# Antibody Fv design against a Ktedonobacterales helix-turn-helix domain-containing protein

The target, a helix-turn-helix domain-containing protein from Ktedonobacterales: MSQRRSDVVLAPVMQSGDVPLLLLTITQAAQRLNVSRSLLYDLVLSGEMVSIKIKKARRIPVAELEAFIQKQLQGGKDDE

The starting Fv, numbered sequentially along its heavy (H:) and light (L:) chains: VH: EVKLHQSGAELVNPGASVKISCKAPGYPFNYQRIEWVKQRPGHGLEWIGEIIINSGKTNYNEKFKDKATFTADTSSNTAYMQLSSLTSDDSAVYYCAKDAFAYWGQGTTVTVSS VL: DIELTQSPSSMYASLGERVTITCKASQDVDYFLNWFQQKPGKSPKTLIYHTDELQDGVPSRFSGSGSGQDYSLIISSLEFEDMGIYYCLQLNKSPRTFGGGTKLELK

The predicted pose of the binder on its target:
Amino acid sequence: MSQRRSDVVLAPVMQSGDVPLLLLTITQAAQRLNVSRSLLYDLVLSGEMVSIKIKKARRIPVAELEAFIQKQLQGGKDDE
Amino acid sequence: EVKLHQSGAELVNPGASVKISCKAPGYPFNYQRIEWVKQRPGHGLEWIGEIIINSGKTNYNEKFKDKATFTADTSSNTAYMQLSSLTSDDSAVYYCAKDAFAYWGQGTTVTVSS
Amino acid sequence: DIELTQSPSSMYASLGERVTITCKASQDVDYFLNWFQQKPGKSPKTLIYHTDELQDGVPSRFSGSGSGQDYSLIISSLEFEDMGIYYCLQLNKSPRTFGGGTKLELK
């Protein structure tokens, strides 16, 4: 029995200055999903996780983590 | 500790086909992408293509589109590559890899007899 | 296809020496560049992914850097076990392409 996240918005990542983060580094996104950085990197390469580039920096919108989780919940129980 | 286990070495006749397997560990997510690579002695490495095990979606290097066919079995988390119409140019070590090449299989040697 | 040119193609180095291997891409690969090592008769072992991310289990003497078309693998203090062939690999564009390799030998 897994917790569904369709009705729950991820809490913003906060930094100094009281402005919530909407964009995560690959490392932060991997930490939020509790997966390896190499898997997160692979998800970005495949297009399963949409990223944006701000100059030379690659970032993952928090909304993409939410969408990815919802896709996995809808995809059923592959590890049952 | 991620381990990819490939099927054993093959000695085959010209014109035949061979099917190589790559068993991946289970994933917590509905996504497993397997890369396939050819290495000939002294010729470096060539990307053959990739398959997403769960969906069966493939992407082939155009050079190999008429040589290699990828399939997958989601229930066993196993990817397959079939090489057809074998010639001596197909004699090589074939690798699978996953997670953007972070992990590699042990390799499968295919030898096409002359 | 994106061509990756490694330099040098081979080199000799002494134990404890700092070694730098470079990889130049014909187009921007946007940090989607991996480094791996292969010893004779063995499968590849990934050292670095995404330019500078050290793979689990790889000694900290290995590091990577670069951007755009120009990337480097650095071994801060060479050990005997570091002998082998080193390759770069770009994943920014299809098809994925590999460098020609750099053979590292003990001097």
């Amino acid at each position: 029995m897994s917790q569904r996240r369709s009705d729950v918005v991820l809490a913003p990542v906060m930094q100094s200055g009281d402005v919530p983060l909407l964009l995560l580094t690959i490392t932060q996104a991997a930490q939020r999903l509790n997966v390896s950085r190499s898997l997160l990197y692979d998800l970005v390469l495949s297009g399963e996780m949409v990223s944006i580039k701000i100059k030379k920096a690659r970032r993952i919108p928090v909304a993409e983590l939410e969408a990815f989780i919802q896709k996995q919940l809808q995809g059923g129980k592959d590890d049952e | 500790e991620v381990k990819l286990h490939q099927s054993g070495a093959e000695l085959v006749n010209p014109g035949a086909s061979v099917k190589i397997s790559c068993k991946a560990p289970g994933y917590p997510f509905n996504y497993q992408r397997i890369e396939w690579v050819k290495q000939r002695p002294g010729h470096g490495l060539e990307w053959i293509g990739e398959i997403i095990i769960n969906s069966g979606k493939t992407n082939y290097n155009e050079k190999f589109k008429d040589k290699a066919t990828f399939t997958a079995d989601t229930s066993s988390n196993t990817a397959y590559m079939q090489l057809s119409s074998l010639t001596s140019d197909d004699s090589a070590v074939y690798y699978c890899a996953k997670d953007a090449f972070a992990y590699w299989g042990q390799g499968t040697t295919v030898t096409v007899s002359s | 296809d994106i061509e990756l040119t490694q330099s040098p193609s081979s080199m000799y180095a002494s134990l404890g020496e700092r070694v730098t291997i470079t990889c130049k891409a014909s187009q921007d690969v946007d940090y989607f560049l991996n480094w791996f090592q292969q010893k004779p008769g063995k499968s590849p072992k990934t050292l670095i992914y995404h330019t500078d991310e050290l793979q689990d289990g790889v000694p900290s003497r290995f590091s990577g850097s670069g951007s755009g078309q120009d990337y480097s693998l650095i071994i801060s203090s060479l050990e005997f076990e570091d002998m082998g062939i080193y390759y770069c690999l770009q994943l920014n564009k299809s098809p994925r392409t590999f460098g020609g390799g750099t053979k590292l030998e003990l001097k």

All structures and effects on binding described here are computational predictions, not measurements.

## 1. H:Pro28Asp

H:Pro28, in CDR-H1, has no stable contact with the target. With H:Pro28Asp in place, predicted binding stays about level. The aspartate finds no partner either, which probably explains why the added charge matters so little. The starting Fv remains the best design so far.

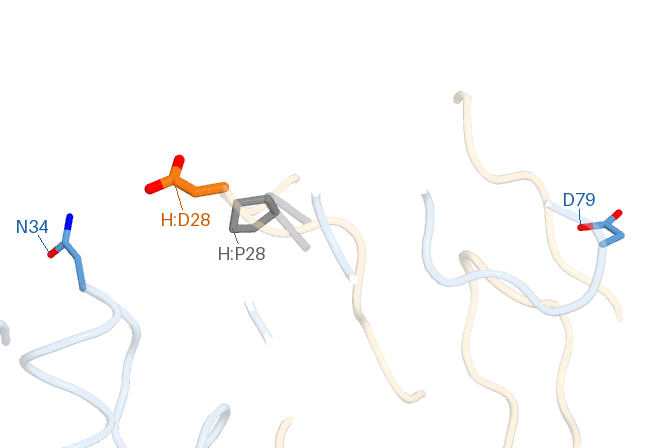
H:Pro28Asp with target Asn34 and Asp79, showing the old side chain in gray, the new one in orange and target residues in blue. Each close-up shows one of several predicted models, with close polar atoms joined by dashes; the discussion ignores those that don't recur across predictions.

## 2. H:Phe29Asn

H:Phe29 lies against target Val35, Leu39, Phe68 and Gln72, a largely hydrophobic patch. Following H:Phe29Asn, the Fv is expected to bind about as tightly as before. The small, polar asparagine loses these contacts, suggesting that the patch contributes less than its appearance implies. The phenylalanine stays.

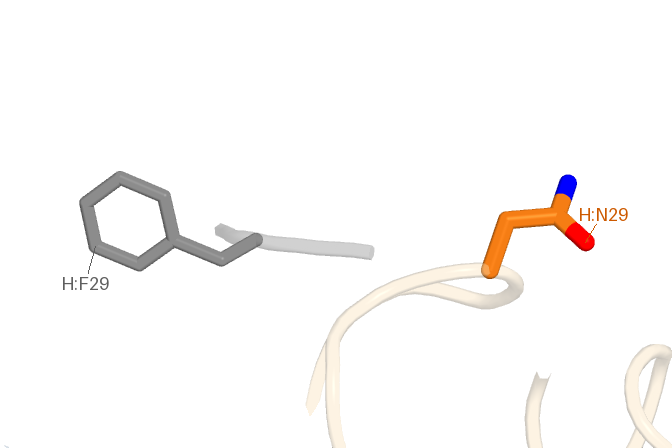
H:Phe29Asn, with the old binder laid onto the new pose and no target residue near enough to be drawn.

## 3. L:Phe32Tyr and L:Arg96Tyr

L:Phe32, in CDR-L1, packs against target Tyr41, Val44, Leu45 and Arg58, while L:Arg96, in CDR-L3, makes no lasting contact. The prediction for the pair is essentially unchanged binding, and neither is kept. L:Tyr32 loses Val44 but gains a hydrogen bond to Arg58, and L:Tyr96 remains unengaged. Conserving the aromatic ring plausibly conserves what matters at L:32.

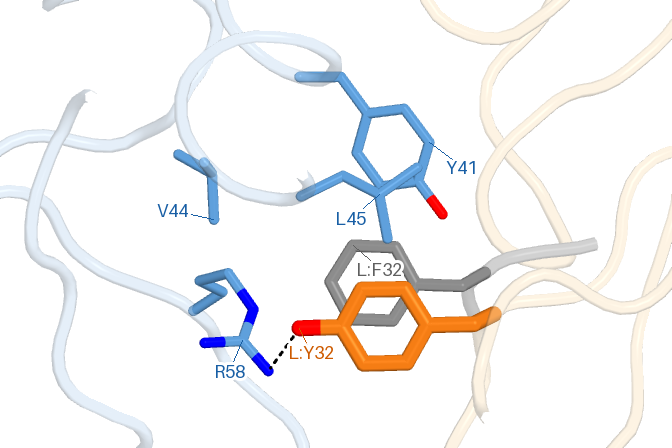
L:Phe32Tyr with target Tyr41, Val44, Leu45 and Arg58.

## 4. H:Tyr103Phe

H:Tyr103, in CDR-H3, only grazes target Ser38. In short, H:Tyr103Phe likely leaves binding unchanged. Phenylalanine makes the same marginal contact, so the hydroxyl appears dispensable. The substitution is not carried forward.

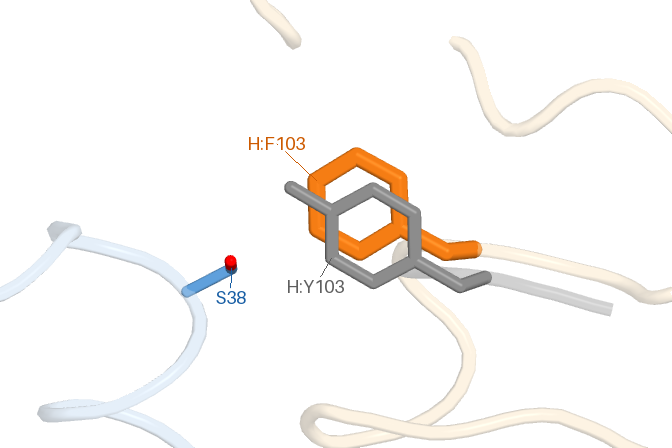
H:Tyr103Phe with target Ser38.

## 5. H:Asp99Trp and L:Tyr31Phe

H:Asp99, in CDR-H3, rests on target Ser38 and Leu39, close to the like charge of Asp42. L:Tyr31, in CDR-L1, lies against target Lys56. This variant is predicted to bind about as well as the best design so far, and is set aside. Both new rings keep the earlier packing. Tryptophan also removes the charge near Asp42, but that relief and the extra bulk seem to bring no net benefit in this pairing.

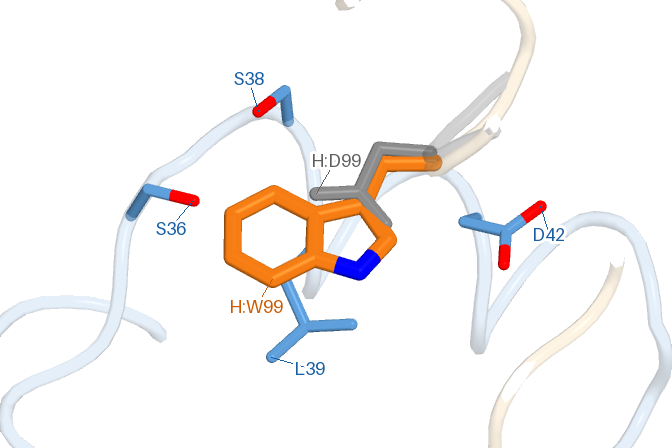
H:Asp99Trp with target Ser36, Ser38, Leu39 and Asp42.

## 6. L:Asp30Ser and L:Glu53Lys

L:Asp30, in CDR-L1, forms salt bridges with target Lys53 and Arg58, and L:Glu53, in CDR-L2, forms one with target Arg37. With both substitutions in place, predicted binding falls, and they are discarded. The Fv can no longer be placed reliably on the target. Serine cannot form a salt bridge and lysine would repel Arg37, so lost charge complementarity is a likely cause, though the two effects cannot be separated.

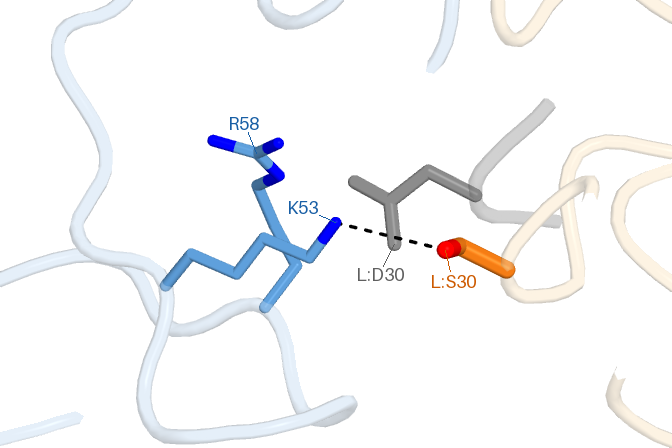
L:Asp30Ser with target Lys53 and Arg58.

## 7. H:Asp99Glu

This substitution lengthens by one methylene the aspartate that sits on target Ser38 and Leu39, near Asp42. Following H:Asp99Glu, the Fv is expected to bind more tightly, and it becomes the best design so far.

Glutamate keeps the packing, hydrogen-bonds to target Ser36 and Ser38 at the start of a helix, and no longer crowds Asp42. Elsewhere, L:His50 loses contact with target Ile26. Since tryptophan also removed the repulsion without an evident gain, the likely advantage is a carboxylate that reaches the serines.

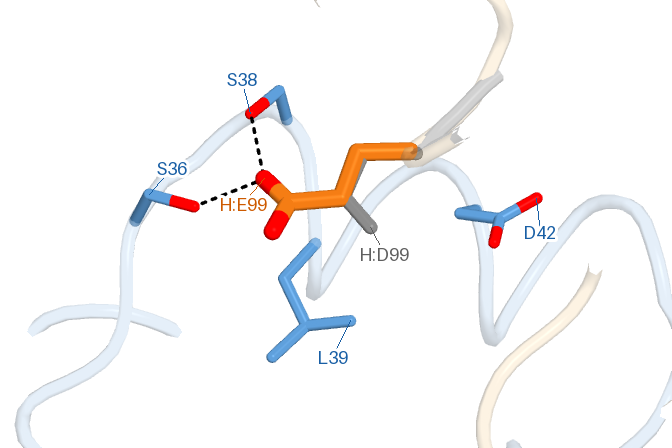
H:Asp99Glu with target Ser36, Ser38, Leu39 and Asp42.

## 8. H:Tyr31Lys and L:Asp30Met

In the current model, H:Tyr31 of CDR-H1 packs against target Leu43, and L:Asp30 pairs with target Lys53 and Arg58. The prediction for these substitutions is reduced binding, and neither is retained. No dependable binding mode emerges. As in trial 6, the acid at L:30 is gone, which points to its salt bridges, but placing a charged lysine beside Leu43 may also contribute.

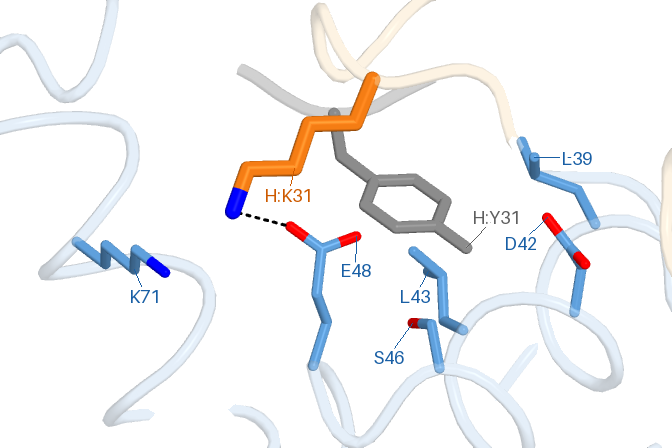
H:Tyr31Lys with target Leu39, Asp42, Leu43, Ser46, Glu48 and Lys71.

## 9. H:Pro28Glu and L:Leu54Ile

H:Pro28 has no settled partner, and L:Leu54, in CDR-L2, just brushes target Arg37. The likely result of this pair is no change in binding, so the best design so far stands. H:Glu28 skims target Val35, and L:Ile54 stays at the edge of Arg37. Both side chains seem too peripheral to matter much.

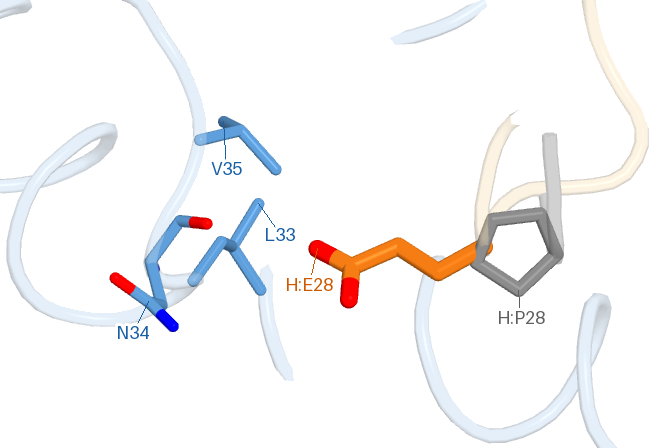
H:Pro28Glu with target Leu33, Asn34 and Val35.

## 10. H:Tyr31His and L:Leu91Asp

H:Tyr31 contacts target Leu43, while L:Leu91, in CDR-L3, contacts target Leu45. Relative to the best design so far, this variant is a weaker predicted binder and is dropped.

Histidine leaves Leu43 and only grazes target Gln72, while aspartate stays against Leu45. New contacts elsewhere, including a hydrogen bond from L:Asn34 to target Tyr41, do not compensate. Either the lost packing or the cost of holding a charge against a hydrophobic side chain could be responsible.

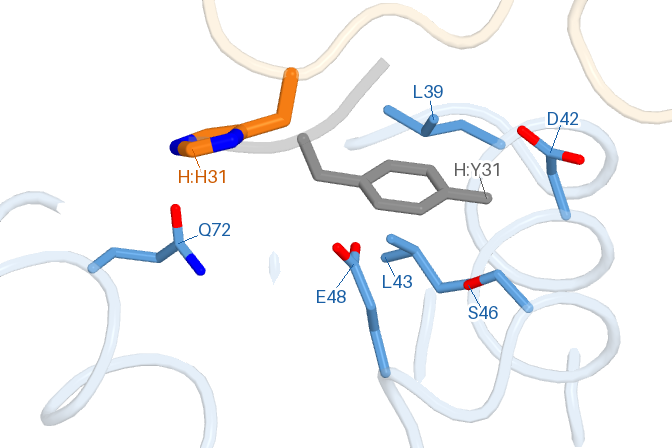
H:Tyr31His with target Leu39, Asp42, Leu43, Ser46, Glu48 and Gln72.

## 11. H:Tyr31Val and L:Leu91Asn

The same two residues, which face target Leu43 and Leu45 respectively, now become valine and asparagine. With these in place, predicted binding holds about level, and neither is adopted.

Valine packs against Leu43 and Glu48, and asparagine against Leu45. Hydrogen bonds also appear from the H:Ala100 backbone to target Asp42 and from L:Glu53 to target Tyr41. The contrast with trial 10 suggests that nonpolar packing at H:31, neutrality at L:91, or both, help preserve the interface.

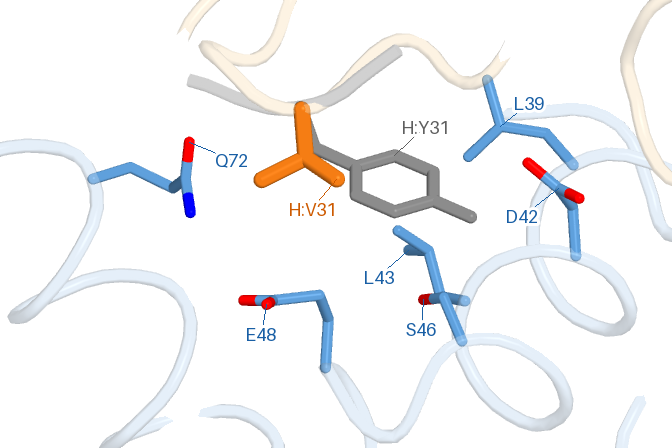
H:Tyr31Val with target Leu39, Asp42, Leu43, Ser46, Glu48 and Gln72.

## 12. H:Ile52Leu

H:Ile52, in CDR-H2, makes no consistent target contact. Following H:Ile52Leu, the Fv is expected to bind much as before, and isoleucine stays. Leucine is equally unengaged, as might be expected of an isomer. Contacts appear from L:Tyr31 to target Lys53 and from L:His50 to target Arg58, without evident benefit.

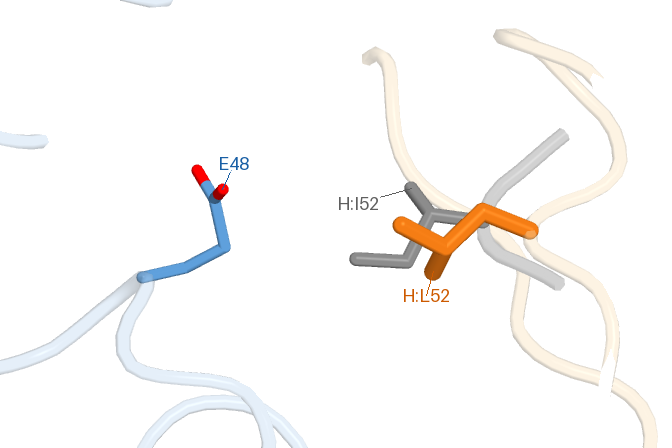
H:Ile52Leu with target Glu48.

## 13. H:Phe29Val

H:Phe29 now lies against target Val35, Phe68 and Gln72. The prediction for H:Phe29Val is little effect on binding, and it is not kept. Valine reaches only Phe68, while the light chain gains contacts with target Tyr41 and Val44. Together with trial 2, this suggests that H:29 does not need a large ring.

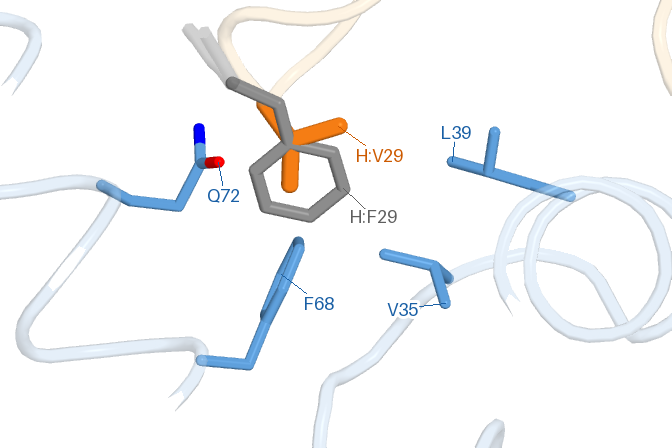
H:Phe29Val with target Val35, Leu39, Phe68 and Gln72.

## 14. L:Tyr49Leu and L:Glu53Asp

L:Tyr49, a framework residue bordering CDR-L2, packs against target Arg37 and Ser38, and L:Glu53 forms a salt bridge with Arg37. Together, the substitutions likely improve binding, and both enter the best design so far.

Leucine packs against Ser38 and Tyr41. Aspartate keeps the salt bridge, packs against Arg37 and Tyr41, and hydrogen-bonds to Tyr41. L:His50 and the L:Asp30 backbone gain hydrogen bonds to target Arg58, although L:Phe32 loses Tyr41. The two smaller side chains may let this helix sit closer, but neither can be credited alone.

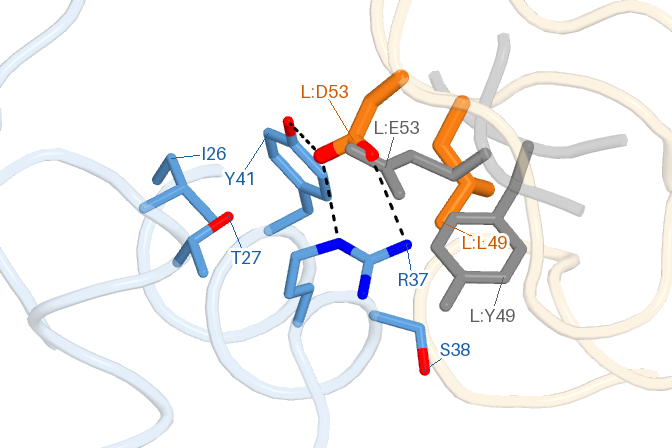
L:Tyr49Leu and L:Glu53Asp with target Ile26, Thr27, Arg37, Ser38 and Tyr41.

## 15. H:Arg33Lys and H:Phe101Ile

H:Arg33, in CDR-H1, forms a salt bridge with target Asp42, hydrogen-bonds to its backbone and touches Ser46. H:Phe101, in CDR-H3, has no stable target contact. This variant is a stronger predicted binder than the best design so far, and replaces it.

Lysine keeps only the salt bridge and isoleucine remains out of contact, but H:Tyr31 now packs against Asp42 and hydrogen-bonds to it. The slimmer lysine may leave room for the tyrosine, or isoleucine may reshape CDR-H3. The contacts do not settle which.

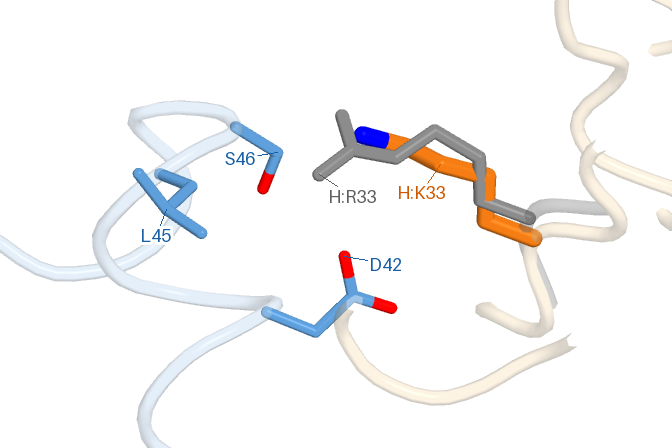
H:Arg33Lys with target Asp42, Leu45 and Ser46.

## 16. H:Asn54Arg and H:Tyr103Phe

H:Asn54, in CDR-H2, lacks a steady partner, and H:Tyr103 lightly touches target Ser36 and Ser38. With both substitutions in place, predicted binding stays about level, and neither is carried forward. Arginine just reaches target Gly75, and phenylalanine grazes Ser38. H:Phe29 gains target Leu39 while H:Ala100 loses target Tyr41. Both substituted positions appear marginal to the interface.

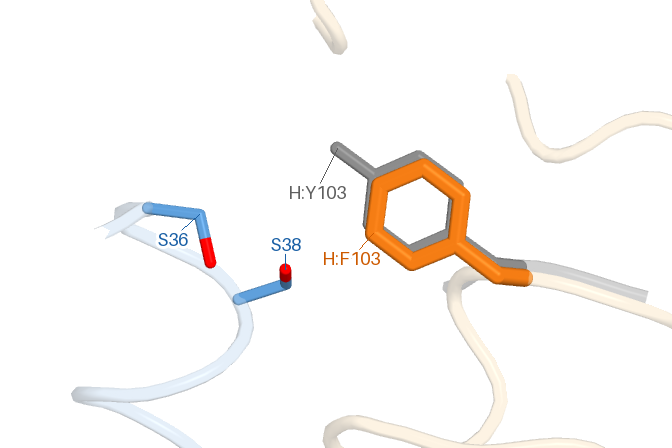
H:Tyr103Phe with target Ser36 and Ser38.

## 17. L:Phe32Met

L:Phe32 packs against target Leu45 and Arg58. Following L:Phe32Met, the Fv is expected to bind less tightly, so phenylalanine is retained. Methionine keeps Leu45 but loses Arg58. Since tyrosine was tolerated in trial 3, the position probably needs an aromatic ring, whose flat face suits an arginine better than a flexible chain does.

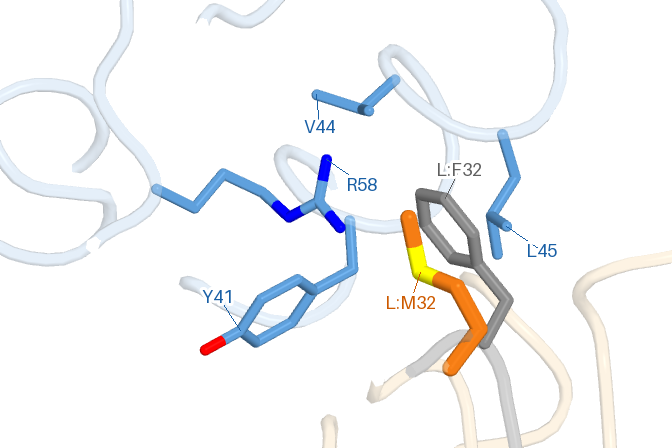
L:Phe32Met with target Tyr41, Val44, Leu45 and Arg58.

## 18. H:Phe29Leu and L:Asp53Tyr

H:Phe29 contacts target Val35, Phe68 and Gln72, while L:Asp53 holds target Arg37 by a salt bridge and Tyr41 by a hydrogen bond. The prediction for this pair is reduced binding, and it is not adopted.

Leucine still packs, against target Leu39, Phe68 and Gln72, but tyrosine gives up both partners for target Ile26. Other contacts shift too, with L:Tyr31 losing target Lys56. Because H:29 tolerated asparagine and valine, loss of the acid at L:53 is the more probable cause, although it is not tested alone.

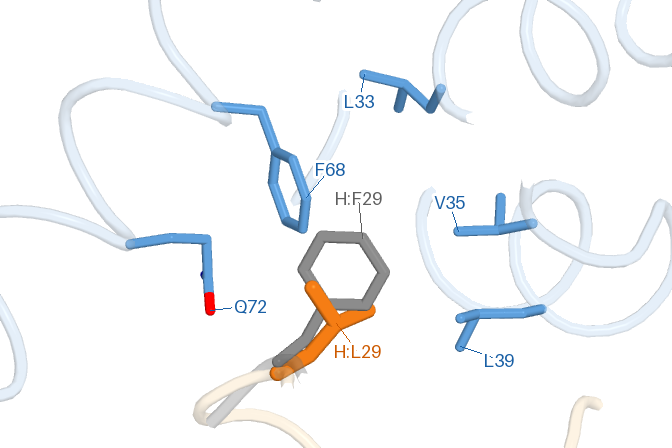
H:Phe29Leu with target Leu33, Val35, Leu39, Phe68 and Gln72.

## What the predictions favor

The best design overall is that of trial 15, carrying H:Arg33Lys, H:Asp99Glu, H:Phe101Ile, L:Tyr49Leu and L:Glu53Asp. It is predicted to bind far better than the starting Fv, and its interface is modelled with moderate confidence.

Its sequence is: VH: EVKLHQSGAELVNPGASVKISCKAPGYPFNYQKIEWVKQRPGHGLEWIGEIIINSGKTNYNEKFKDKATFTADTSSNTAYMQLSSLTSDDSAVYYCAKEAIAYWGQGTTVTVSS VL: DIELTQSPSSMYASLGERVTITCKASQDVDYFLNWFQQKPGKSPKTLILHTDDLQDGVPSRFSGSGSGQDYSLIISSLEFEDMGIYYCLQLNKSPRTFGGGTKLELK

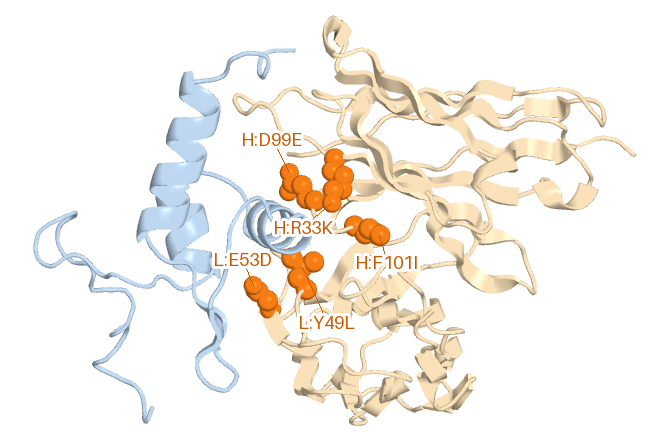
The final complex, with the target in pale blue, the Fv in pale orange and the side chains that differ from the start as orange spheres.

The modelled interface centers on the target helix running from Arg37 to Ser46, together with the strand residues Lys53 and Arg58. The predictions favor acids at L:30, facing Lys53 and Arg58, and at L:53, facing Arg37, where aspartate paired with L:Leu49 also engages Tyr41. They favor a glutamate at H:99 to reach Ser36 and Ser38, and an aromatic ring at L:32 against Leu45 and Arg58. Target Asp42 is met by a positive charge at H:33, best as lysine alongside H:Ile101, and by H:Tyr31, which also covers Leu43.

The changes to avoid are methionine at L:32 and, on the evidence of paired substitutions only, loss of the acid at L:30 or L:53, lysine or histidine at H:31, and aspartate at L:91. Positions H:28, H:52, H:54 and H:103 appear to offer little, and H:29 accepts smaller side chains despite its extensive packing.